# Nanobody substitutions against a putative pre-16S rRNA nuclease

Target, a putative pre-16S rRNA nuclease from Bacteroidota: MGRIMAIDYGLKRVGLSVTDPLQIIASPLTTVAANDTLTFLQTYVKKENVEAFVVGYPTDIKDKNTPIIVAISQFIELLQRNFPDQQIFQHDERYTSKLAAASLVEGGFKKKDRRNKENLDKLSATIILQSFLSSYKRHYI

Starting nanobody, with both chains numbered sequentially: EVQLVESGGGLVQAGESLRLSCAASGSISSDSGWGWYRQPPGKQREGVAAILSPDLPRYAESVKGRFAISKANAKNTVYLQMNSLRPEDTAVYYCKVGVLFGSYWGQGTQVTVSS

In silico complex, binder last:
């Protein structure tokens, strides 16, 4: 059983979060530039056992030509071509912005930390991962 | 800002039981996952058990059937009941909780199982 990685894919930056090997504890990993994401993932899966990728997908956006939807779709195709041994899930991210804002206040982040785009990206990825884990029931390890 | 404190470790004979506790200094969301990890002498840290909710415990194969993880949300505490202990279970045991801003580790508690 390997880690699950959640990906908050953006046009400029990509937030990453991973589980532990038991797939229960979600933690922020890092934020990378969009152009560096494939290289980072290729390196990461050589060092760590990854079972699946979970890509956040804004299901409330109906226009498929919206730039972020096109970018996410192209990224999913890139993952499929380059990571044949990993499962790839899409997960609804409609609620991640509200949860991210609430989590920053609950976690005691200062105002300057809440405006740090890298922290927000990692937080969004972690929210996607926790939401996925809550909807993806497992009976045992 | 959360601190985790493990307790309940010690020296026991093979076949005996121990119960580890891990208490958080602050409130932890009920949606947070908790886990127990261990570092055997001369080895890397490995996962032992994790729990997201009472219905979703998970165990490493080596401890399945002998260890039980439980979570007391009202006390911000996770427990590890370790039954039928073996010398191979000798390790420093660490508690971990996952939060949206990262994760927190305890300082560890020693468990030694003699034959």
């Amino acid at each position: 059983m390997g880690r699950i990685m959640a990906i908050d894919y953006g046009l400029k930056r990509v937030g990453l979060s991973v589980t532990d090997p038991l797939q229960i504890i979600a933690s922020p990993l890092t934020t990378v530039a969009a152009n560096d994401t494939l290289t980072f993932l290729q390196t990461y899966v050589k060092k760590e056992n990854v079972e699946a990728f979970v890509v956040g997908y804004p299901t409330d956006i109906k226009d498929k030509n919206t730039p972020i939807i096109v970018a996410i779709s192209q990224f999913i195709e890139l993952l499929q071509r380059n990571f044949p041994d990993q499962q790839i899930f899409q997960h609804d991210e409609r609620y991640t912005s509200k949860l991210a804002a609430a989590s920053l206040v609950e976690g005691g982040f200062k105002k300057k930390d809440r405006r740090n785009k890298e922290n927000l990206d990692k937080l969004s990825a972690t929210i996607i991962l926790q939401s996925f884990l809550s909807s993806y029931k497992r009976h045992y390890i | 800002e959360v601190q985790l404190v493990e307790s309940g470790g010690g020296l026991v004979q093979a076949g005996e039981s121990l119960r580890l506790s891990c208490a958080a200094s602050g409130s932890i969301s009920s949606d947070s996952g908790w886990g127990w990890y261990r570092q055997p002498p001369g080895k890397q840290r490995e996962g032992v058990a994790a729990i997201l909710s009472p219905d979703l415990p998970r165990y490493a194969e080596s401890v399945k059937g002998r260890f039980a993880i439980s979570k007391a949300n009202a006390k911000n505490t996770v427990y590890l009941q370790m039954n039928s202990l073996r010398p191979e279970d000798t390790a420093v045991y660490y508690c971990k909780v996952g939060v949206l801003f990262g994760s927190y580790w305890g300082q560890g508690t020693q468990v030694t199982v003699s034959s």

All structures and binding outcomes here are computed, not measured.

## G35S + L52I + R58K

Does G35S + L52I + R58K raise, lower or preserve predicted binding?

It lowers it. In the parent sequence, CDR1's G35 grazes target I25. In CDR2, L52 packs against target I24, while R58 lies against M1, L22 and I24 and hydrogen-bonds to the L22 backbone. Lysine may replace arginine poorly here, but the mutant has no reliable pose to confirm this.

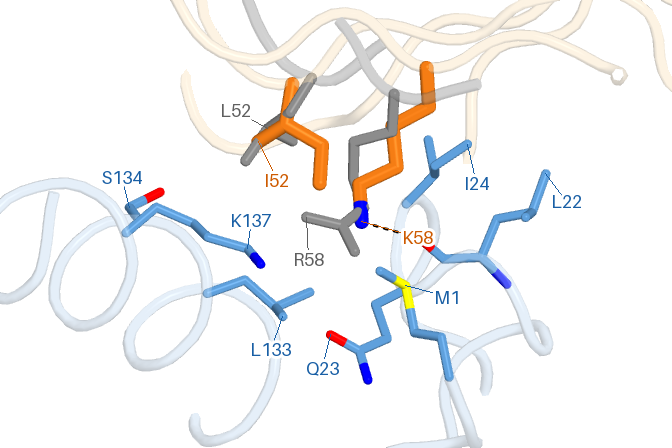
R58K and L52I near target L22 and I24, with old side chains gray, new ones orange and target residues blue. Throughout, dashed lines are the polar contacts of just the one model drawn; a bond that most other predictions lack is treated as absent in the text.

## Y59M + K96Y + F101W

What happens to predicted binding when the binder carries Y59M + K96Y + F101W?

It probably deteriorates. CDR2's Y59 only brushes target L22, but in CDR3, K96 rests on target I25 and F101 on target S103, G107 and F109. Bulkier rings may crowd these CDR3 sites, though the mutant cannot be placed confidently.

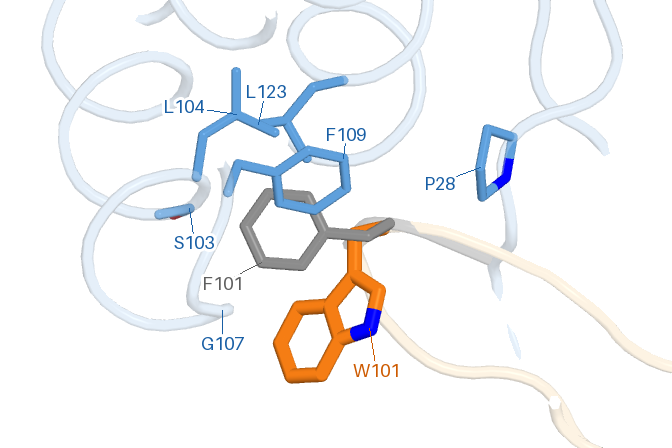
F101W near target S103, G107 and F109.

## A50V + F101D

After A50V + F101D, is the binder expected to attach better?

No, less well, and no dependable pose emerges. CDR2's small A50 fits against target L22 and I24, where valine needs more room. Aspartate replaces F101's ring with a charge, plausibly a poor partner for target F109.

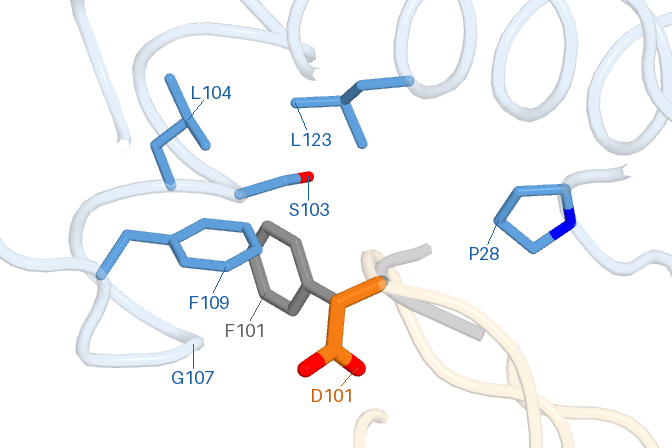
F101D laid onto the earlier pose, near target G107 and F109.

## A50F + F101I

What happens in the model if we go with A50F + F101I?

Binding gets weaker, with the pose again uncertain. Isoleucine keeps binder position 101 hydrophobic, but lacks the flat ring that meets target G107. Phenylalanine may also overfill A50's space beside target L22 and I24, so either substitution could be responsible.

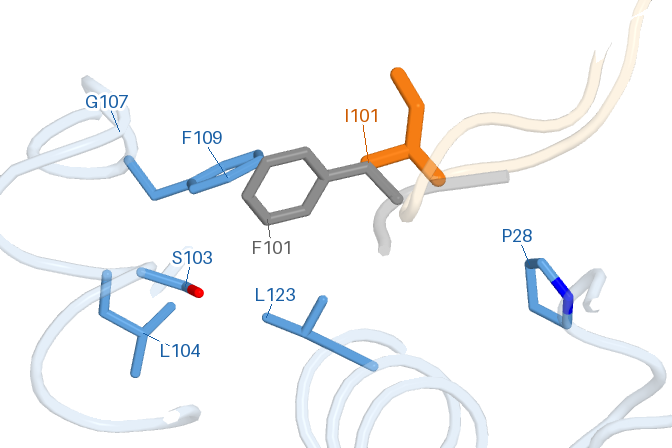
F101I near target S103, G107 and F109.

## L56M

Does L56M raise, lower or preserve computed binding?

It lowers it. CDR2's L56 makes only glancing contact with target I24 and R138, yet methionine leaves the binder without a trustworthy pose. Such light contacts do not explain the loss.

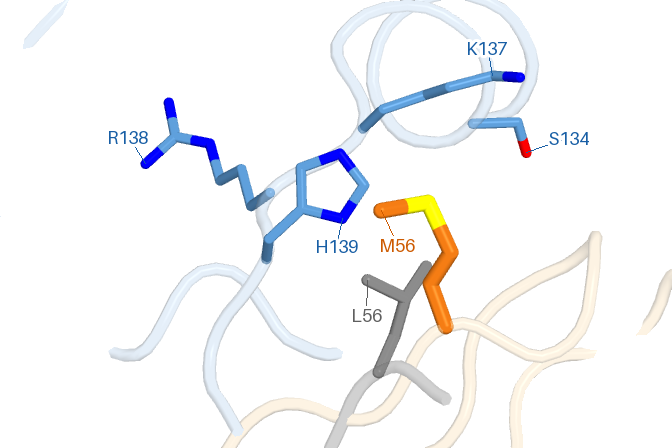
L56M near target K137 and R138.

## P57A

What happens to modelled binding when the binder carries P57A?

It probably improves, and this mutant becomes the parent sequence. Neither residue at this CDR2 position touches the target steadily, but neighboring R58 gains a hydrogen bond to target Q23. Removing proline's backbone constraint may let the loop settle more favorably.

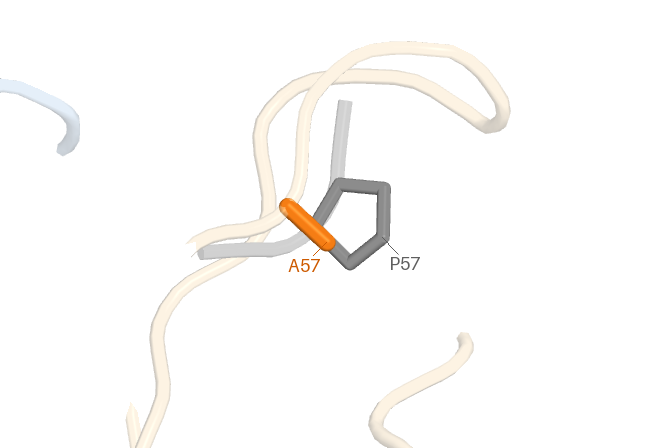
P57A, with no target residue close enough to be drawn.

## V99T + L100V

After V99T + L100V, is the binder predicted to attach better?

Yes, far better, and both CDR3 substitutions are kept. T99 retains valine's light contact with the target's A26–P28 strand and also brushes T126 and Q130. L100 packs on target S103, T126, I127 and Q130, whereas the shorter V100 packs on L123 and T126.

Binder F101 now also reaches target L104 and L123, and binder A50 reaches I25. The pair may let CDR3 seat more closely against the helices, though neither substitution is tested alone.

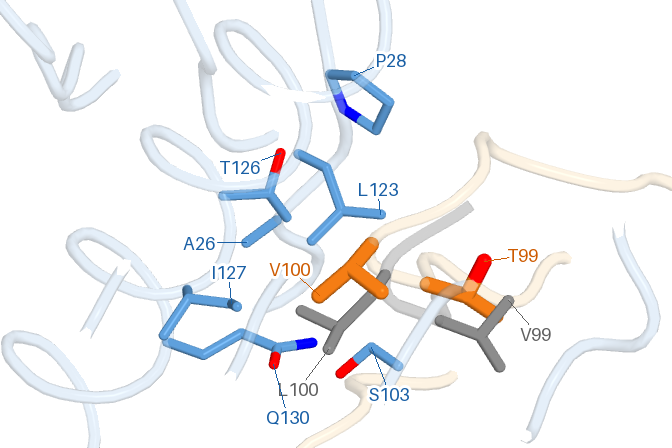
L100V and V99T near target L123, T126 and Q130.

## G33N + S103P

What happens to predicted binding if we go with G33N + S103P?

It gets much weaker, and no convincing pose remains. The binder's G33, in CDR1, skims target I24 and I25, and its S103, in CDR3, skims target S27. Asparagine may crowd the first site, or proline may distort CDR3.

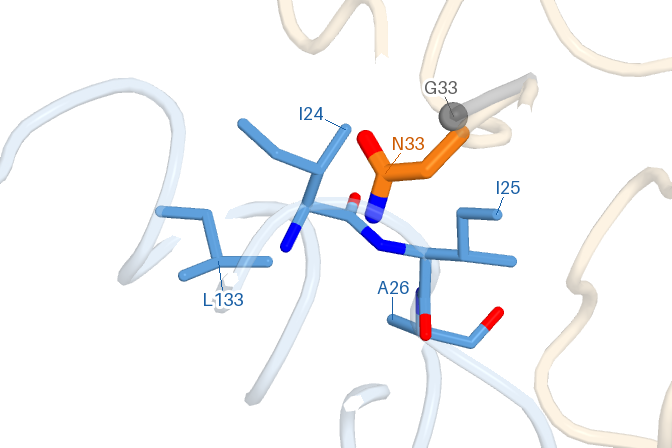
G33N laid onto the earlier pose, near target I24 and I25.

## G33P + L52M + D55E

Does G33P + L52M + D55E raise, lower or preserve modelled binding?

It lowers it sharply, and the pose shifts. Binder P33 packs on target I25 and Q130, M52 trades leucine's contacts with I24 and L133 for Q130, and position 55 still has no steady partner.

Binder S30, D31 and Y37 gain hydrogen bonds to target E106, S103 and D20, respectively. However, binder A50, L56 and R58 lose their packing on I25, I24 and M1, respectively. The new polar contacts apparently cannot make up for the hydrophobic ones lost.

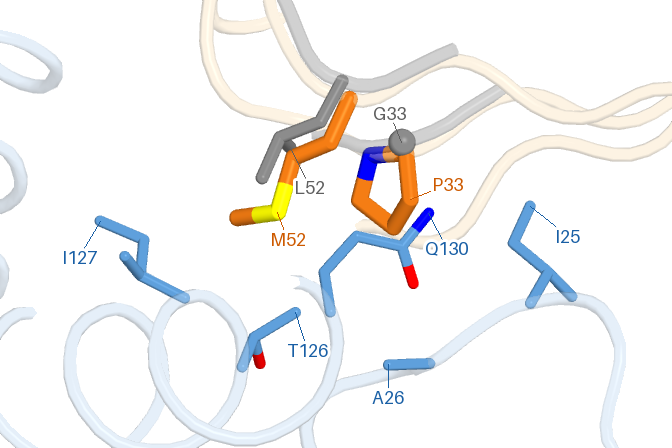
L52M and G33P near target I25 and Q130, with the old binder laid onto the new pose.

## G98R + F101W

What happens to computed binding when the binder carries G98R + F101W?

It probably deteriorates badly, leaving no reliable pose. CDR3's G98 lies lightly against target I25–S27 and Q130, perhaps with no room for arginine. Tryptophan may also disturb F101's fit among target S103, L104, G107, F109 and L123.

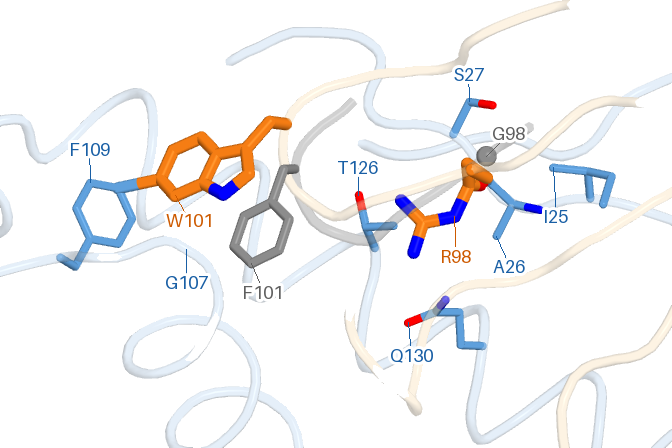
F101W and G98R near target A26, G107, F109 and Q130.

## W34M + L56I + S103L

After W34M + L56I + S103L, is the binder expected to attach better?

Yes, and all three are carried forward. In CDR1, W34 grazes target I24 and I25, while M34 grazes only I25. Binder position 56 moves from target I24 to K137, whose long hydrocarbon stem can suit isoleucine. Binder L103 packs on target S27, which serine only brushed.

Framework Y37 gains packing and a hydrogen bond with target D20, while binder R58 loses its bond to the L22 backbone. The credit cannot be divided among the substitutions.

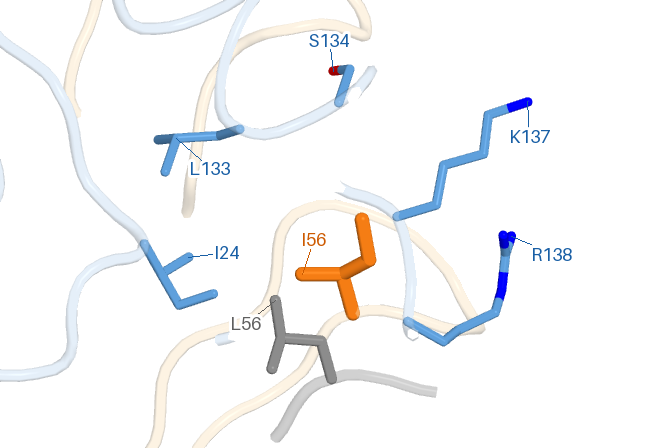
L56I near target I24 and K137.

## R58G + Y59D + G102K

What happens in the model if we go with R58G + Y59D + G102K?

Binding gets much weaker. Binder R58 packs on target M1, L22 and I24, but glycine merely grazes the last two. Position 59 stays in light contact with target L22, as does CDR3's position 102 with S27 and P28.

Binder A50, L52 and D31 also lose packing on target L22, I24 and Q130, respectively. Removing arginine's long side chain plausibly loosens the whole CDR2 patch, although the new charges could contribute.

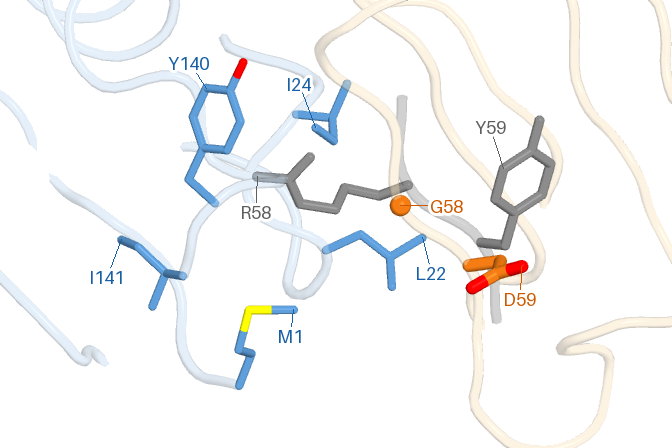
R58G and Y59D near target M1, L22 and I24.

## I56P + T99S

Does I56P + T99S raise, lower or preserve predicted binding?

It lowers it. Binder P56 still packs on target K137, and S99 keeps threonine's light contacts, but binder Y37 stops packing on D20. These contacts leave the loss largely unexplained.

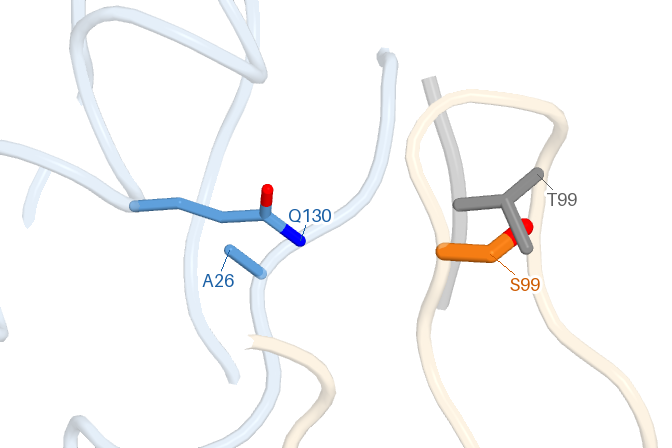
T99S near target A26 and Q130.

## S27F + A50G

What happens to modelled binding when the binder carries S27F + A50G?

It probably stays level, so the parent sequence stands. The binder's S27, in CDR1, brushes target E106, while F27 finds no steady partner. A50 packs on target L22, I24 and I25, but G50 only skims the first two. Binder Y37 loses its packing on D20 here too, which suggests that neither this packing nor A50's methyl group is essential.

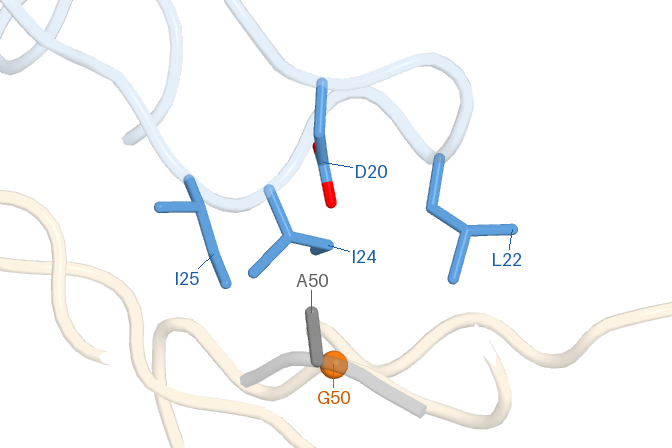
A50G near target L22, I24 and I25.

## D55N + R58Y

After D55N + R58Y, is the binder predicted to attach better?

No, far less well. Binder N55 picks up a faint contact with target I141, but Y58 packs only on L22, giving up arginine's contacts with M1 and I24. Binder A50 and Y37 lose packing on target L22 and D20, respectively. A rigid ring may be unable to follow this surface as arginine does.

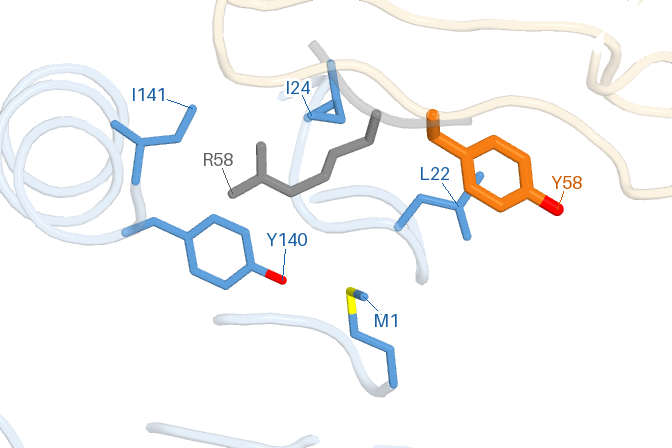
R58Y near target M1, L22 and I24.

## S30V + G98D + T99E

What happens to computed binding if we go with S30V + G98D + T99E?

It gets much weaker, and no credible pose is found. CDR1's S30 has no steady contact, but binder G98 and T99 both lie near target A26 and Q130. Two adjacent negative charges may be costly to bury on this uncharged surface.

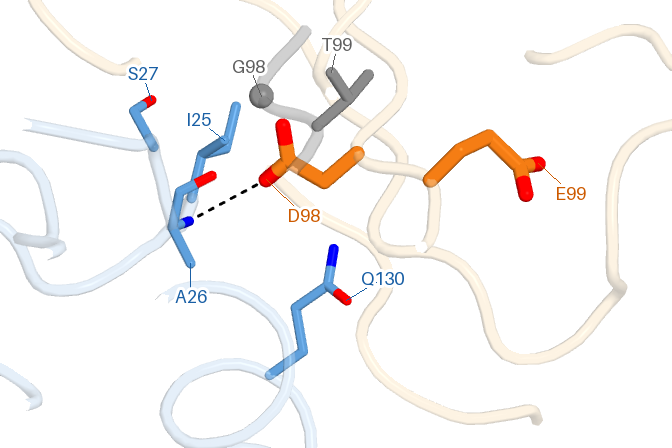
G98D and T99E near target I25, A26, S27 and Q130.

## What the predictions favor

The best design carries W34M + L56I + P57A + V99T + L100V + S103L. It has a confidently modelled interface and is predicted to bind far better than the starting nanobody.

Final sequence: EVQLVESGGGLVQAGESLRLSCAASGSISSDSGMGWYRQPPGKQREGVAAILSPDIARYAESVKGRFAISKANAKNTVYLQMNSLRPEDTAVYYCKVGTVFGLYWGQGTQVTVSS

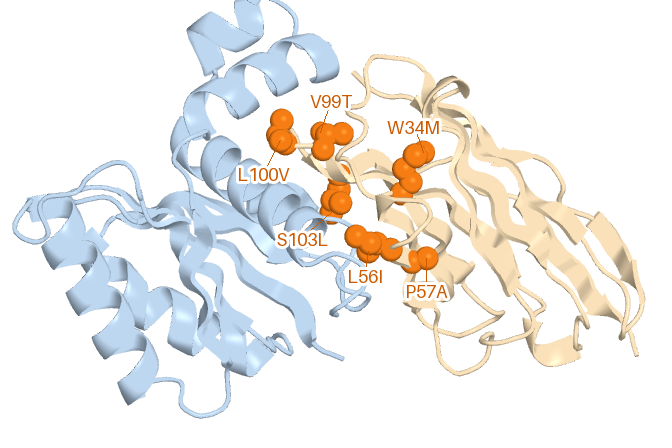
The final complex, with the target pale blue, the binder pale orange and side chains that differ from the start as orange spheres.

The predictions favor covering two largely hydrophobic target patches. At the loop bearing L22, I24 and I25, the binder does best with a small residue at 50, leucine at 52, and the long side chains of R58 and K96. At the helical patch around L104, F109, L123 and T126, it does best with phenylalanine at 101, compact valine at 100 and threonine at 99.

Around these patches, binder I56 meets target K137, L103 meets S27, D31 meets Q130, and Y37 hydrogen-bonds to D20. Alanine is favored over proline at binder position 57, and leucine or isoleucine over methionine at 56.

The predictions argue against replacing binder R58 or F101, enlarging G33, A50 or G98, putting charges at 98 and 99, or trading hydrophobic packing for hydrogen bonds. These warnings come from mutants with several substitutions, so each remains an inference.